User: What surface of the target, a peroxiredoxin, does this minibinder cover?

Target: MAEKCGIICNGTEPKNVYPTFIIGSTAASLGYEVVLFFIPGGGKAMEKGFLEEMSKAHENMPDLLDMLEAIKETGGKILTCELVTKLGIVKKEDLRDDTRIVSAAEFLGEIAGADITFAF

Starting binder: DKNREEFFKLIDDYKSGKVSREEAIKRLKELIKKEKDIKFKFKMYGALIAISNSNEAVQELIDFILSQ

In silico complex, binder last:
Amino acid sequence: MAEKCGIICNGTEPKNVYPTFIIGSTAASLGYEVVLFFIPGGGKAMEKGFLEEMSKAHENMPDLLDMLEAIKETGGKILTCELVTKLGIVKKEDLRDDTRIVSAAEFLGEIAGADITFAF
Amino acid sequence: DKNREEFFKLIDDYKSGKVSREEAIKRLKELIKKEKDIKFKFKMYGALIAISNSNEAVQELIDFILSQ
Repeated sequence: MAEKCGIICNGTEPKNVYPTFIIGSTAASLGYEVVLFFIPGGGKAMEKGFLEEMSKAHENMPDLLDMLEAIKETGGKILTCELVTKLGIVKKEDLRDDTRIVSAAEFLGEIAGADITFAF
Repeated sequence: DKNREEFFKLIDDYKSGKVSREEAIKRLKELIKKEKDIKFKFKMYGALIAISNSNEAVQELIDFILSQ
């Protein structure tokens, strides 16, 4: 039975971003199907260079890029709400390549039946 | 590292059904208390949260982040 873990990130501070990736990557290693969803408050975390800079600034924390790659390697989904681009928070061309822009309806379809969910 | 080897074995035992969820949670909490490496302790918290789905464990993680 493949359990599903959905995590919403609505902030761009370490207290938002690190729990998203720490819980997401370890849930992935446990066999959860992981779906991360960045909404407008957290949308800048998906801008090119953001995670790299935050990781450099917090060397005592787990590497954000390592955790992102771990999630991707298990087939986890890194989703960004379309409002992030529609509201001008991040230009579409400035979003990192490994996130996919989705509608709220698409997100709801991706997390349908999630066994555990978190919001940060 | 003996503590980390115990952690990985516990996770394997949990995933295979050899260890119950409640026993895994109990043993994870003990391993977290003993863990000295900050980065690995974060990974242990992630596992505890995913397995327990506990608001208390989430708050402990947030507090640990903020203390860094």

Reply: A largely hydrophobic one: the target's helical stretch from Tyr18 to Leu30, strand residues Ile116, Phe118 and Phe120, and a loop from Glu59 to Pro62. The binder meets it mainly with its third and fourth helices. Every structure here, and every gain, loss or tie, is a computational estimate, not a measurement. Each substitution is made in the binder and compared with the incumbent, the best design so far.

User: What does Phe8→Tyr/Gln68→Asn do? Phe8 has no stable target contact, while Gln68 hydrogen-bonds to target Asn60 and rests against Met61.

Reply: Computed binding goes down. Tyr8 makes no lasting contact either, and Asn68 only grazes target Asn60. The shorter amide probably cannot reach its partner.

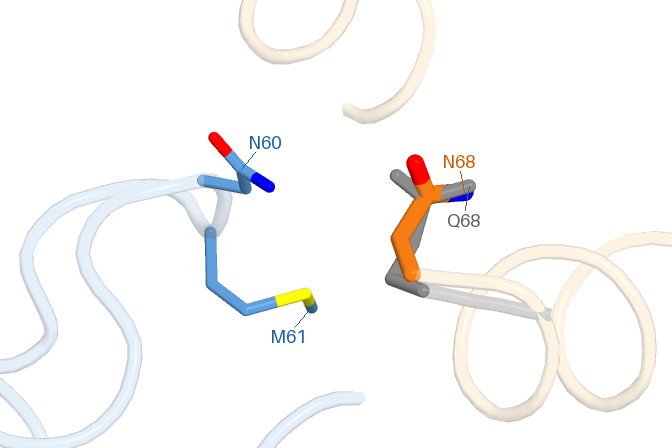
Gln68→Asn beside target Asn60 and Met61, with the old side chain gray, the new one orange and target residues blue. Here and below, any dashes link polar atoms that lie close in one sampled model; a bond that most other predictions lack is treated as absent in the text.

User: And Gly46→Ala/Asn53→Gln? Gly46 brushes target Ile22 and Thr26, and Asn53 lies against target Ile116.

Reply: The predicted effect is strongly negative, and no reliable binding arrangement emerges. Even a methyl group may crowd the target helix, though Gln53 could also be responsible.

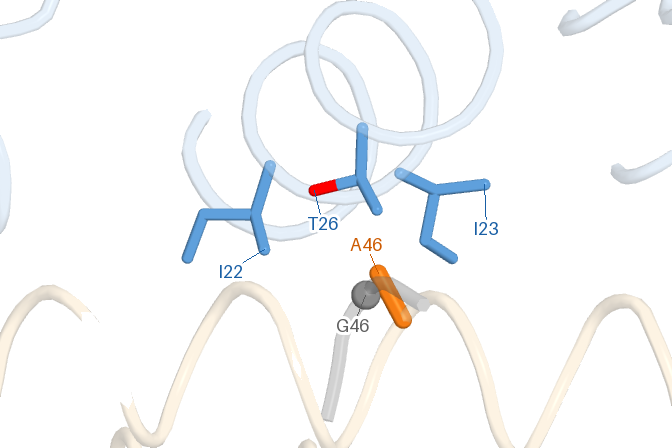
Gly46→Ala near target Ile22, Ile23 and Thr26.

User: What about Gly46→Phe/Ile51→Leu, changing that same glycine and an isoleucine that skims target Leu30?

Reply: The pair is computed to be highly unfavorable, leaving the binder's placement uncertain. Lack of room for the ring is a plausible cause.

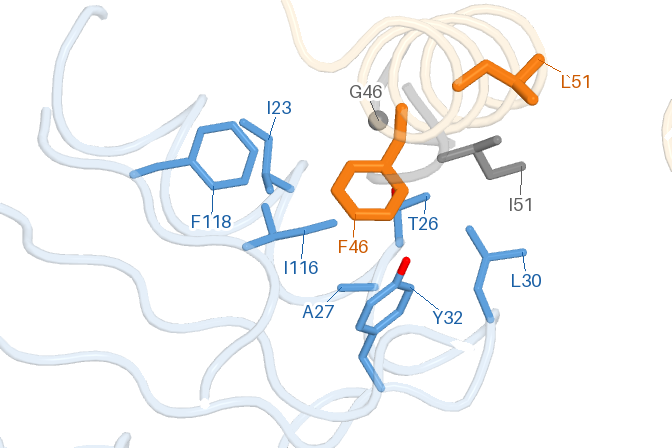
Gly46→Phe/Ile51→Leu with target Ile23, Thr26, Ala27 and Leu30.

User: How does Phe42→Leu/Ala50→Tyr fare? Phe42 sits against target Ile22, Met61 and Pro62. Ala50 touches target Ala27, and its backbone hydrogen-bonds to Tyr32.

Reply: Computed binding drops sharply, with no trustworthy model of the complex. Leucine may underfill one site, or tyrosine overfill the other.

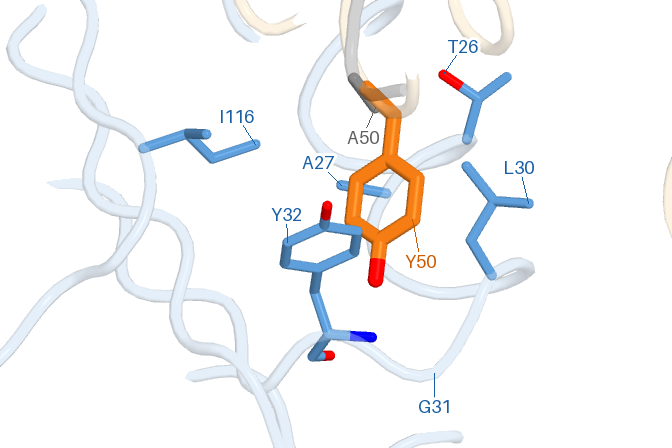
Ala50→Tyr, superimposed on the incumbent, near target Ala27, Leu30 and Tyr32.

User: Consider Lys39→Phe/Ile49→Ala. Lys39 hydrogen-bonds to the backbone of target Glu59 and lies along Asn60 and Met61. Ile49 contacts target Ile23 and Phe118.

Reply: These have a large negative predicted effect. Phe39 touches target Asn60, Met61 and Pro62 but cannot donate the hydrogen bond, and Ala49 reaches only Ile23. Binder Asn53 gains a bond to the backbone of target Asp115, while binder Ala50 loses its bond to Tyr32 and binder Ile62 leaves Pro19. Losing both a polar anchor and hydrophobic bulk probably outweighs the gains.

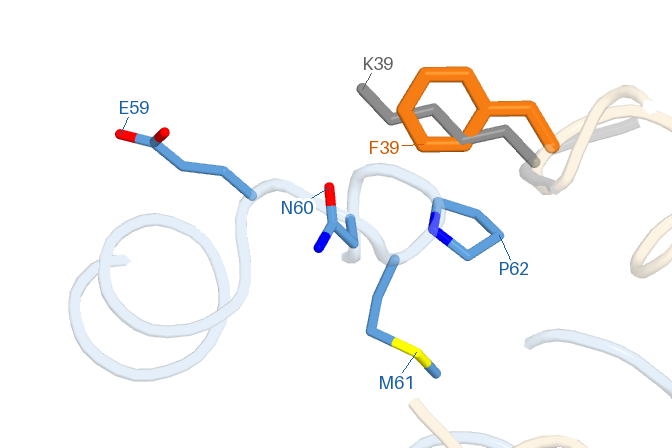
Lys39→Phe beside target Glu59, Asn60, Met61 and Pro62.

User: What happens with Gly46→Ala/Ala47→Gln? Both original residues lightly touch target Thr26, with Gly46 also near Ile22 and Ala47 near Leu30.

Reply: Computed binding falls steeply, and the binder finds no dependable position. Alanine at 46 has now fared badly with different partners, suggesting that this face needs to stay flat.

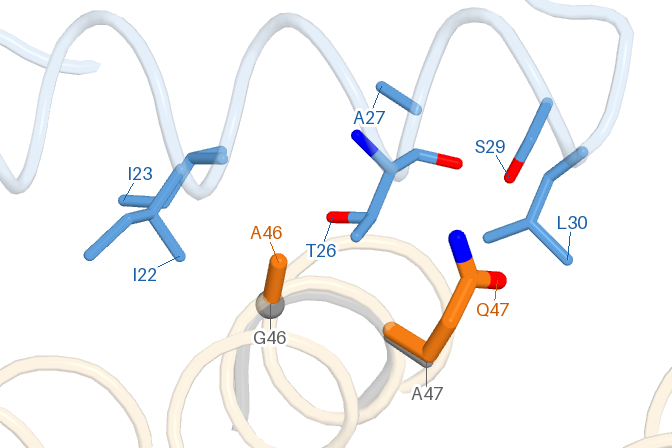
Gly46→Ala/Ala47→Gln, superimposed on the incumbent, near target Ile22, Thr26 and Leu30.

User: And Gly46→Tyr/Ala50→Val, at the positions facing target Ile22 and Thr26, and Ala27 and Tyr32, respectively?

Reply: This is computed to be unfavorable. The binder docks differently, with Tyr46 against target Ile116 and Phe118 and Val50 making no consistent contact. The ring probably cannot fit the original arrangement, so this says little about valine there.

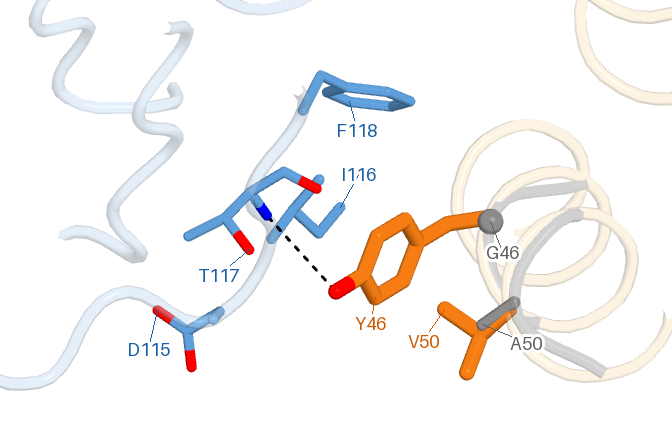
Gly46→Tyr/Ala50→Val, with the binders superimposed, near target Ile116 and Phe118.

User: What of Ile51→Pro/Leu61→Met? Ile51 grazes target Leu30, and Leu61 nestles against target Pro19, Ile22 and Ile23.

Reply: The predicted effect is heavily negative. The binder's Met61 keeps those neighbors, Pro51 presses on target Leu30, and Ala50 leans on target Tyr32. However, Ala50 loses its hydrogen bond, and binder Ile62 leaves target Pro19. Proline lacks a backbone NH and may distort the third helix, though methionine could contribute.

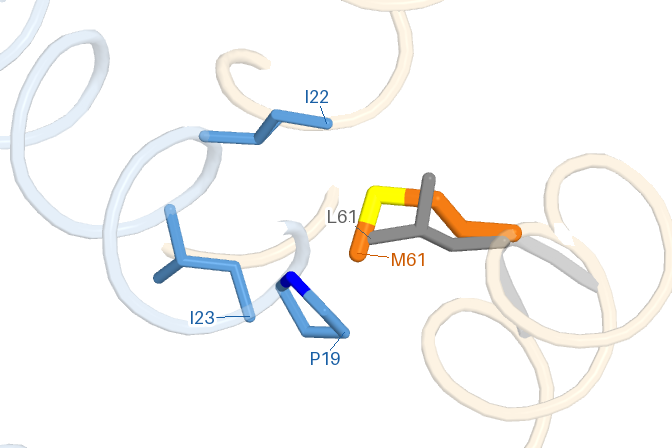
Leu61→Met against target Pro19, Ile22 and Ile23.

User: How about Lys39→Leu/Gly46→Leu? The lysine bonds to the target's Glu59 backbone, and the glycine lies close to its Ile22 and Thr26.

Reply: Computed binding goes far down, and the docking is unresolved. The design removes a hydrogen-bond donor and adds bulk in an apparently tight spot, and either could hurt.

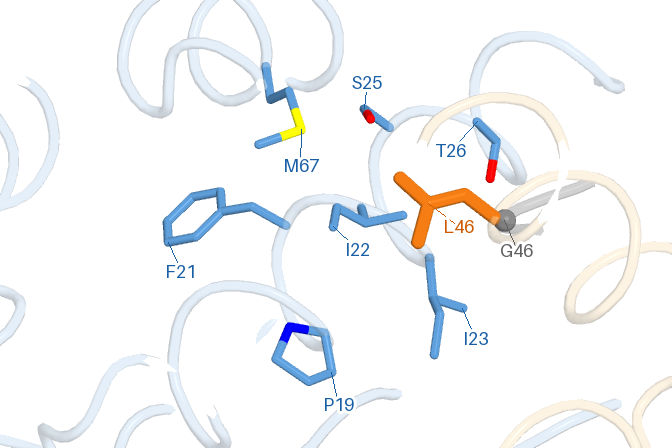
Gly46→Leu, superimposed on the incumbent, near target Ile22, Ile23 and Thr26.

User: What does Ile38→Ala/Asn53→Leu give? Ile38 just reaches target Asn60, and Asn53 contacts target Ile116.

Reply: It is computed to be very unfavorable. Both new residues keep those contacts, but binder Ile11 leaves target Leu30, and binder Ala50 loses its contact with Ala27 and its bond to Tyr32. An indirect shift seems likely, perhaps because asparagine helps shape the binder's loop.

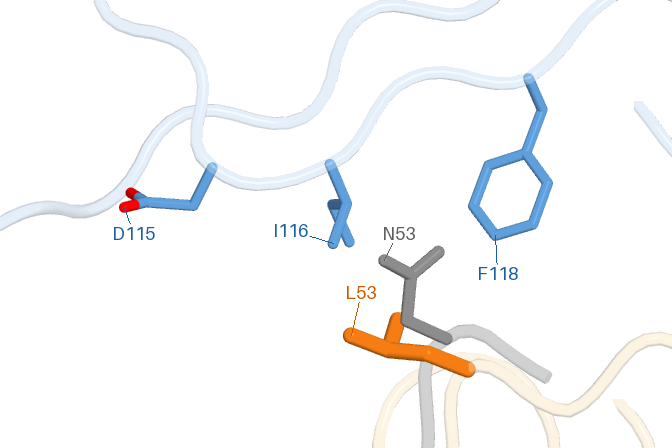
Asn53→Leu beside target Asp115, Ile116 and Phe118.

User: And Ile38→Val/Tyr45→Met? Ile38 has that faint contact with target Asn60, and Tyr45 has no stable one.

Reply: Computed binding goes up, and this becomes the incumbent. Val38 still grazes target Asn60, and Met45 makes no lasting target contact. The contacts do not explain the gain, and neither substitution can be credited alone.

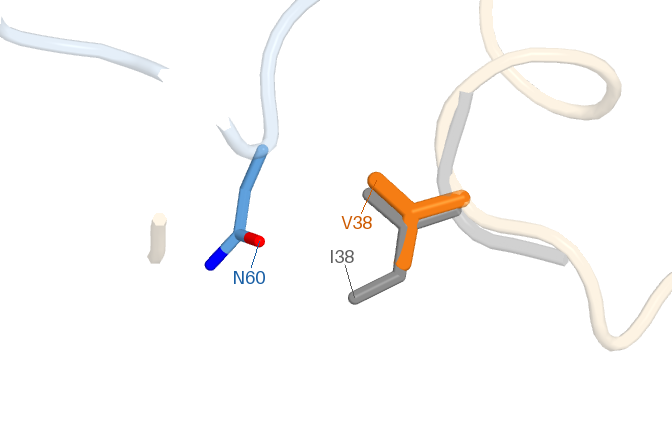
Ile38→Val near target Asn60.

User: On that background, what does Ile49→Val/Ala50→Val do? Ile49 meets target Ile23 and Phe118, while Ala50 touches Ala27 and bonds to Tyr32.

Reply: The predicted effect is positive, so both are carried into a new incumbent. Val49 keeps the isoleucine's partners, and Val50 fits among target Ala27, Leu30, Tyr32 and Ile116, though the backbone bond is no longer seen. Valine probably fills a hydrophobic hollow that alanine leaves partly empty, and trimming position 49 may help it settle.

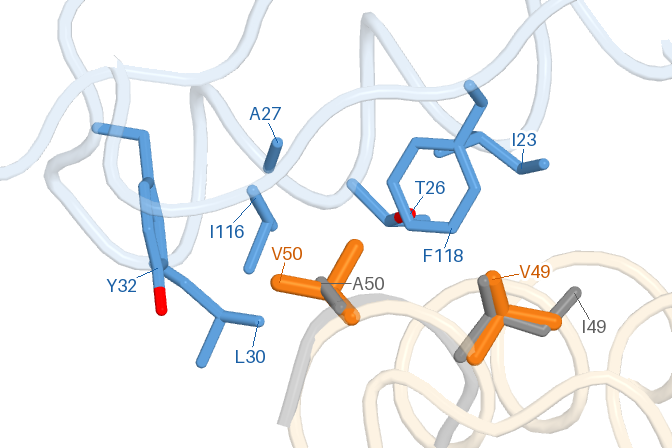
Ile49→Val/Ala50→Val among target Ile23, Ala27, Leu30, Tyr32, Ile116 and Phe118.

User: What about Lys39→Gln/Phe42→Met? Lys39 bonds to the target's Glu59 backbone, and Phe42 covers its Ile22, Met61 and Pro62.

Reply: Computed binding is essentially unchanged, so the incumbent stays. Gln39 bonds to the backbones of target Glu59 and Met61, and Met42 keeps the ring's neighbors. Binder Ile65 gains target Ile22 and binder Leu66 gains target Lys15, but binder Leu61 and Ile62 leave Pro19, and Gln68 loses its bond to Asn60. These shifts may cancel out.

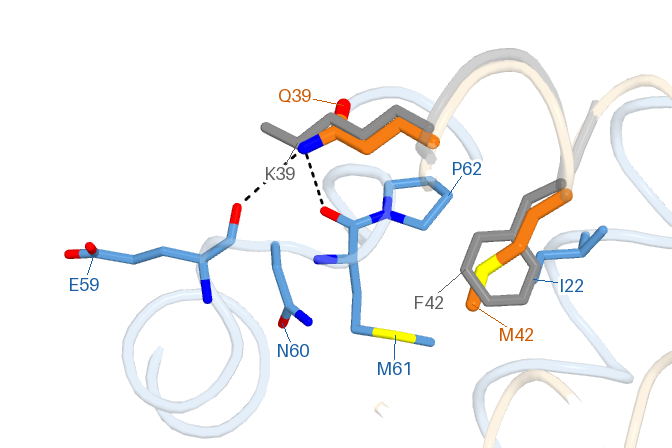
Lys39→Gln/Phe42→Met with target Ile22, Glu59, Met61 and Pro62.

User: How does Gly46→Thr/Asn53→Ile compare? In the incumbent, the Gly46 backbone hydrogen-bonds to target Thr26, and Asn53 rests on target Ile116.

Reply: The pair is computed to be strongly unfavorable, yielding no credible docked structure. A branched side chain at 46 may block the close approach that bond needs, although Ile53 is also suspect.

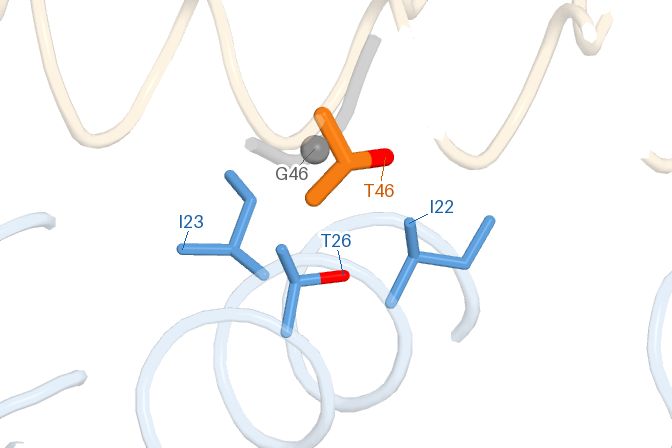
Gly46→Thr near target Ile22, Ile23 and Thr26.

User: And Val58→Ala/Leu61→Ala? Val58 contacts target Phe118 and Phe120, and Leu61 contacts target Pro19, Ile22 and Ile23.

Reply: Computed binding goes down. Ala58 retains both rings, but Ala61 loses steady contact, and binder Val50 parts from target Ile116. The gap left by leucine is the likelier cause.

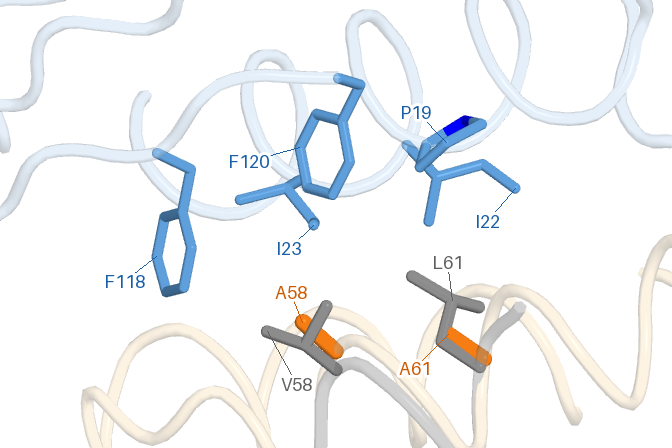
Val58→Ala/Leu61→Ala with target Pro19, Ile22, Ile23, Phe118 and Phe120.

User: What does Leu61→Asp/Leu66→Ile do? Leu61 occupies that same patch, and Leu66 brushes target Lys15.

Reply: The predicted effect is severely negative. Asp61 has no stable target contact. Ile66 meets target Pro14, Tyr18 and Met61, and binder Asn55 reaches Phe118, but binder Val58 loses both target rings and binder Ile62 loses Phe120. A charge is costly to bury on a hydrophobic surface and probably displaces the fourth helix.

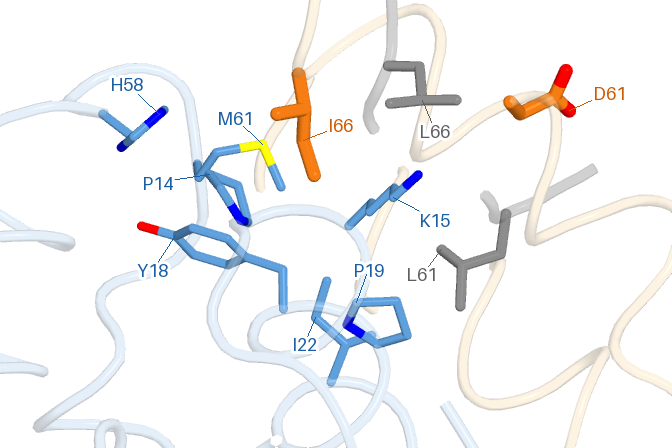
Leu61→Asp/Leu66→Ile near target Pro14, Tyr18, Pro19, Ile22 and Met61.

User: Which design comes out best, and what does this target want?

Reply: The best by prediction carries Ile38→Val/Tyr45→Met/Ile49→Val/Ala50→Val, and its interface is modelled with confidence.

Final binder: DKNREEFFKLIDDYKSGKVSREEAIKRLKELIKKEKDVKFKFKMMGALVVISNSNEAVQELIDFILSQ

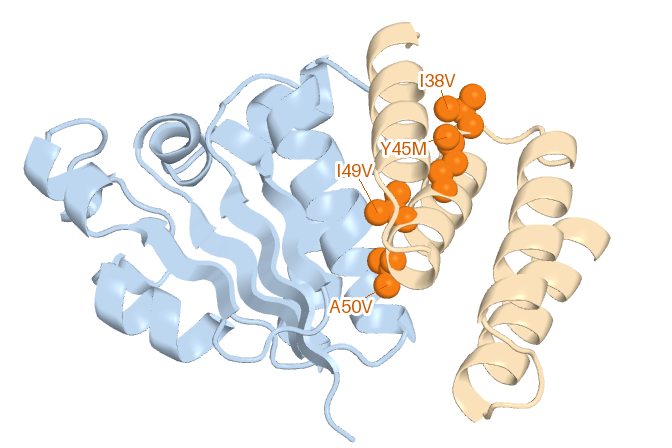
The final complex, with the target pale blue, the binder pale orange and side chains that differ from the start as orange spheres.

The predictions favor a snug hydrophobic face. Binder Val49 and Val50 supply modest bulk between the target's helix and strands, while Val58, Leu61, Ile62 and Ile65 cover the patch running from target Tyr18 and Pro19 to Phe118 and Phe120. Binder Phe42 spans target Ile22, Met61 and Pro62, and binder Ile11 and Lys15 cover target Leu30.

At the target's loop, they favor long polar side chains: lysine at binder position 39 and glutamine at 68. Glutamine at 39 with methionine at 42 does about as well.

They also favor keeping binder Gly46 against target Thr26, and Asn53 beside target Ile116, since every design replacing either fares worse. Other things to avoid in the binder are a small or charged residue at 61, a hydrophobic one at 39, tyrosine at 50 and proline in the third helix. All the substitutions come in pairs, so these preferences for single positions remain inferences.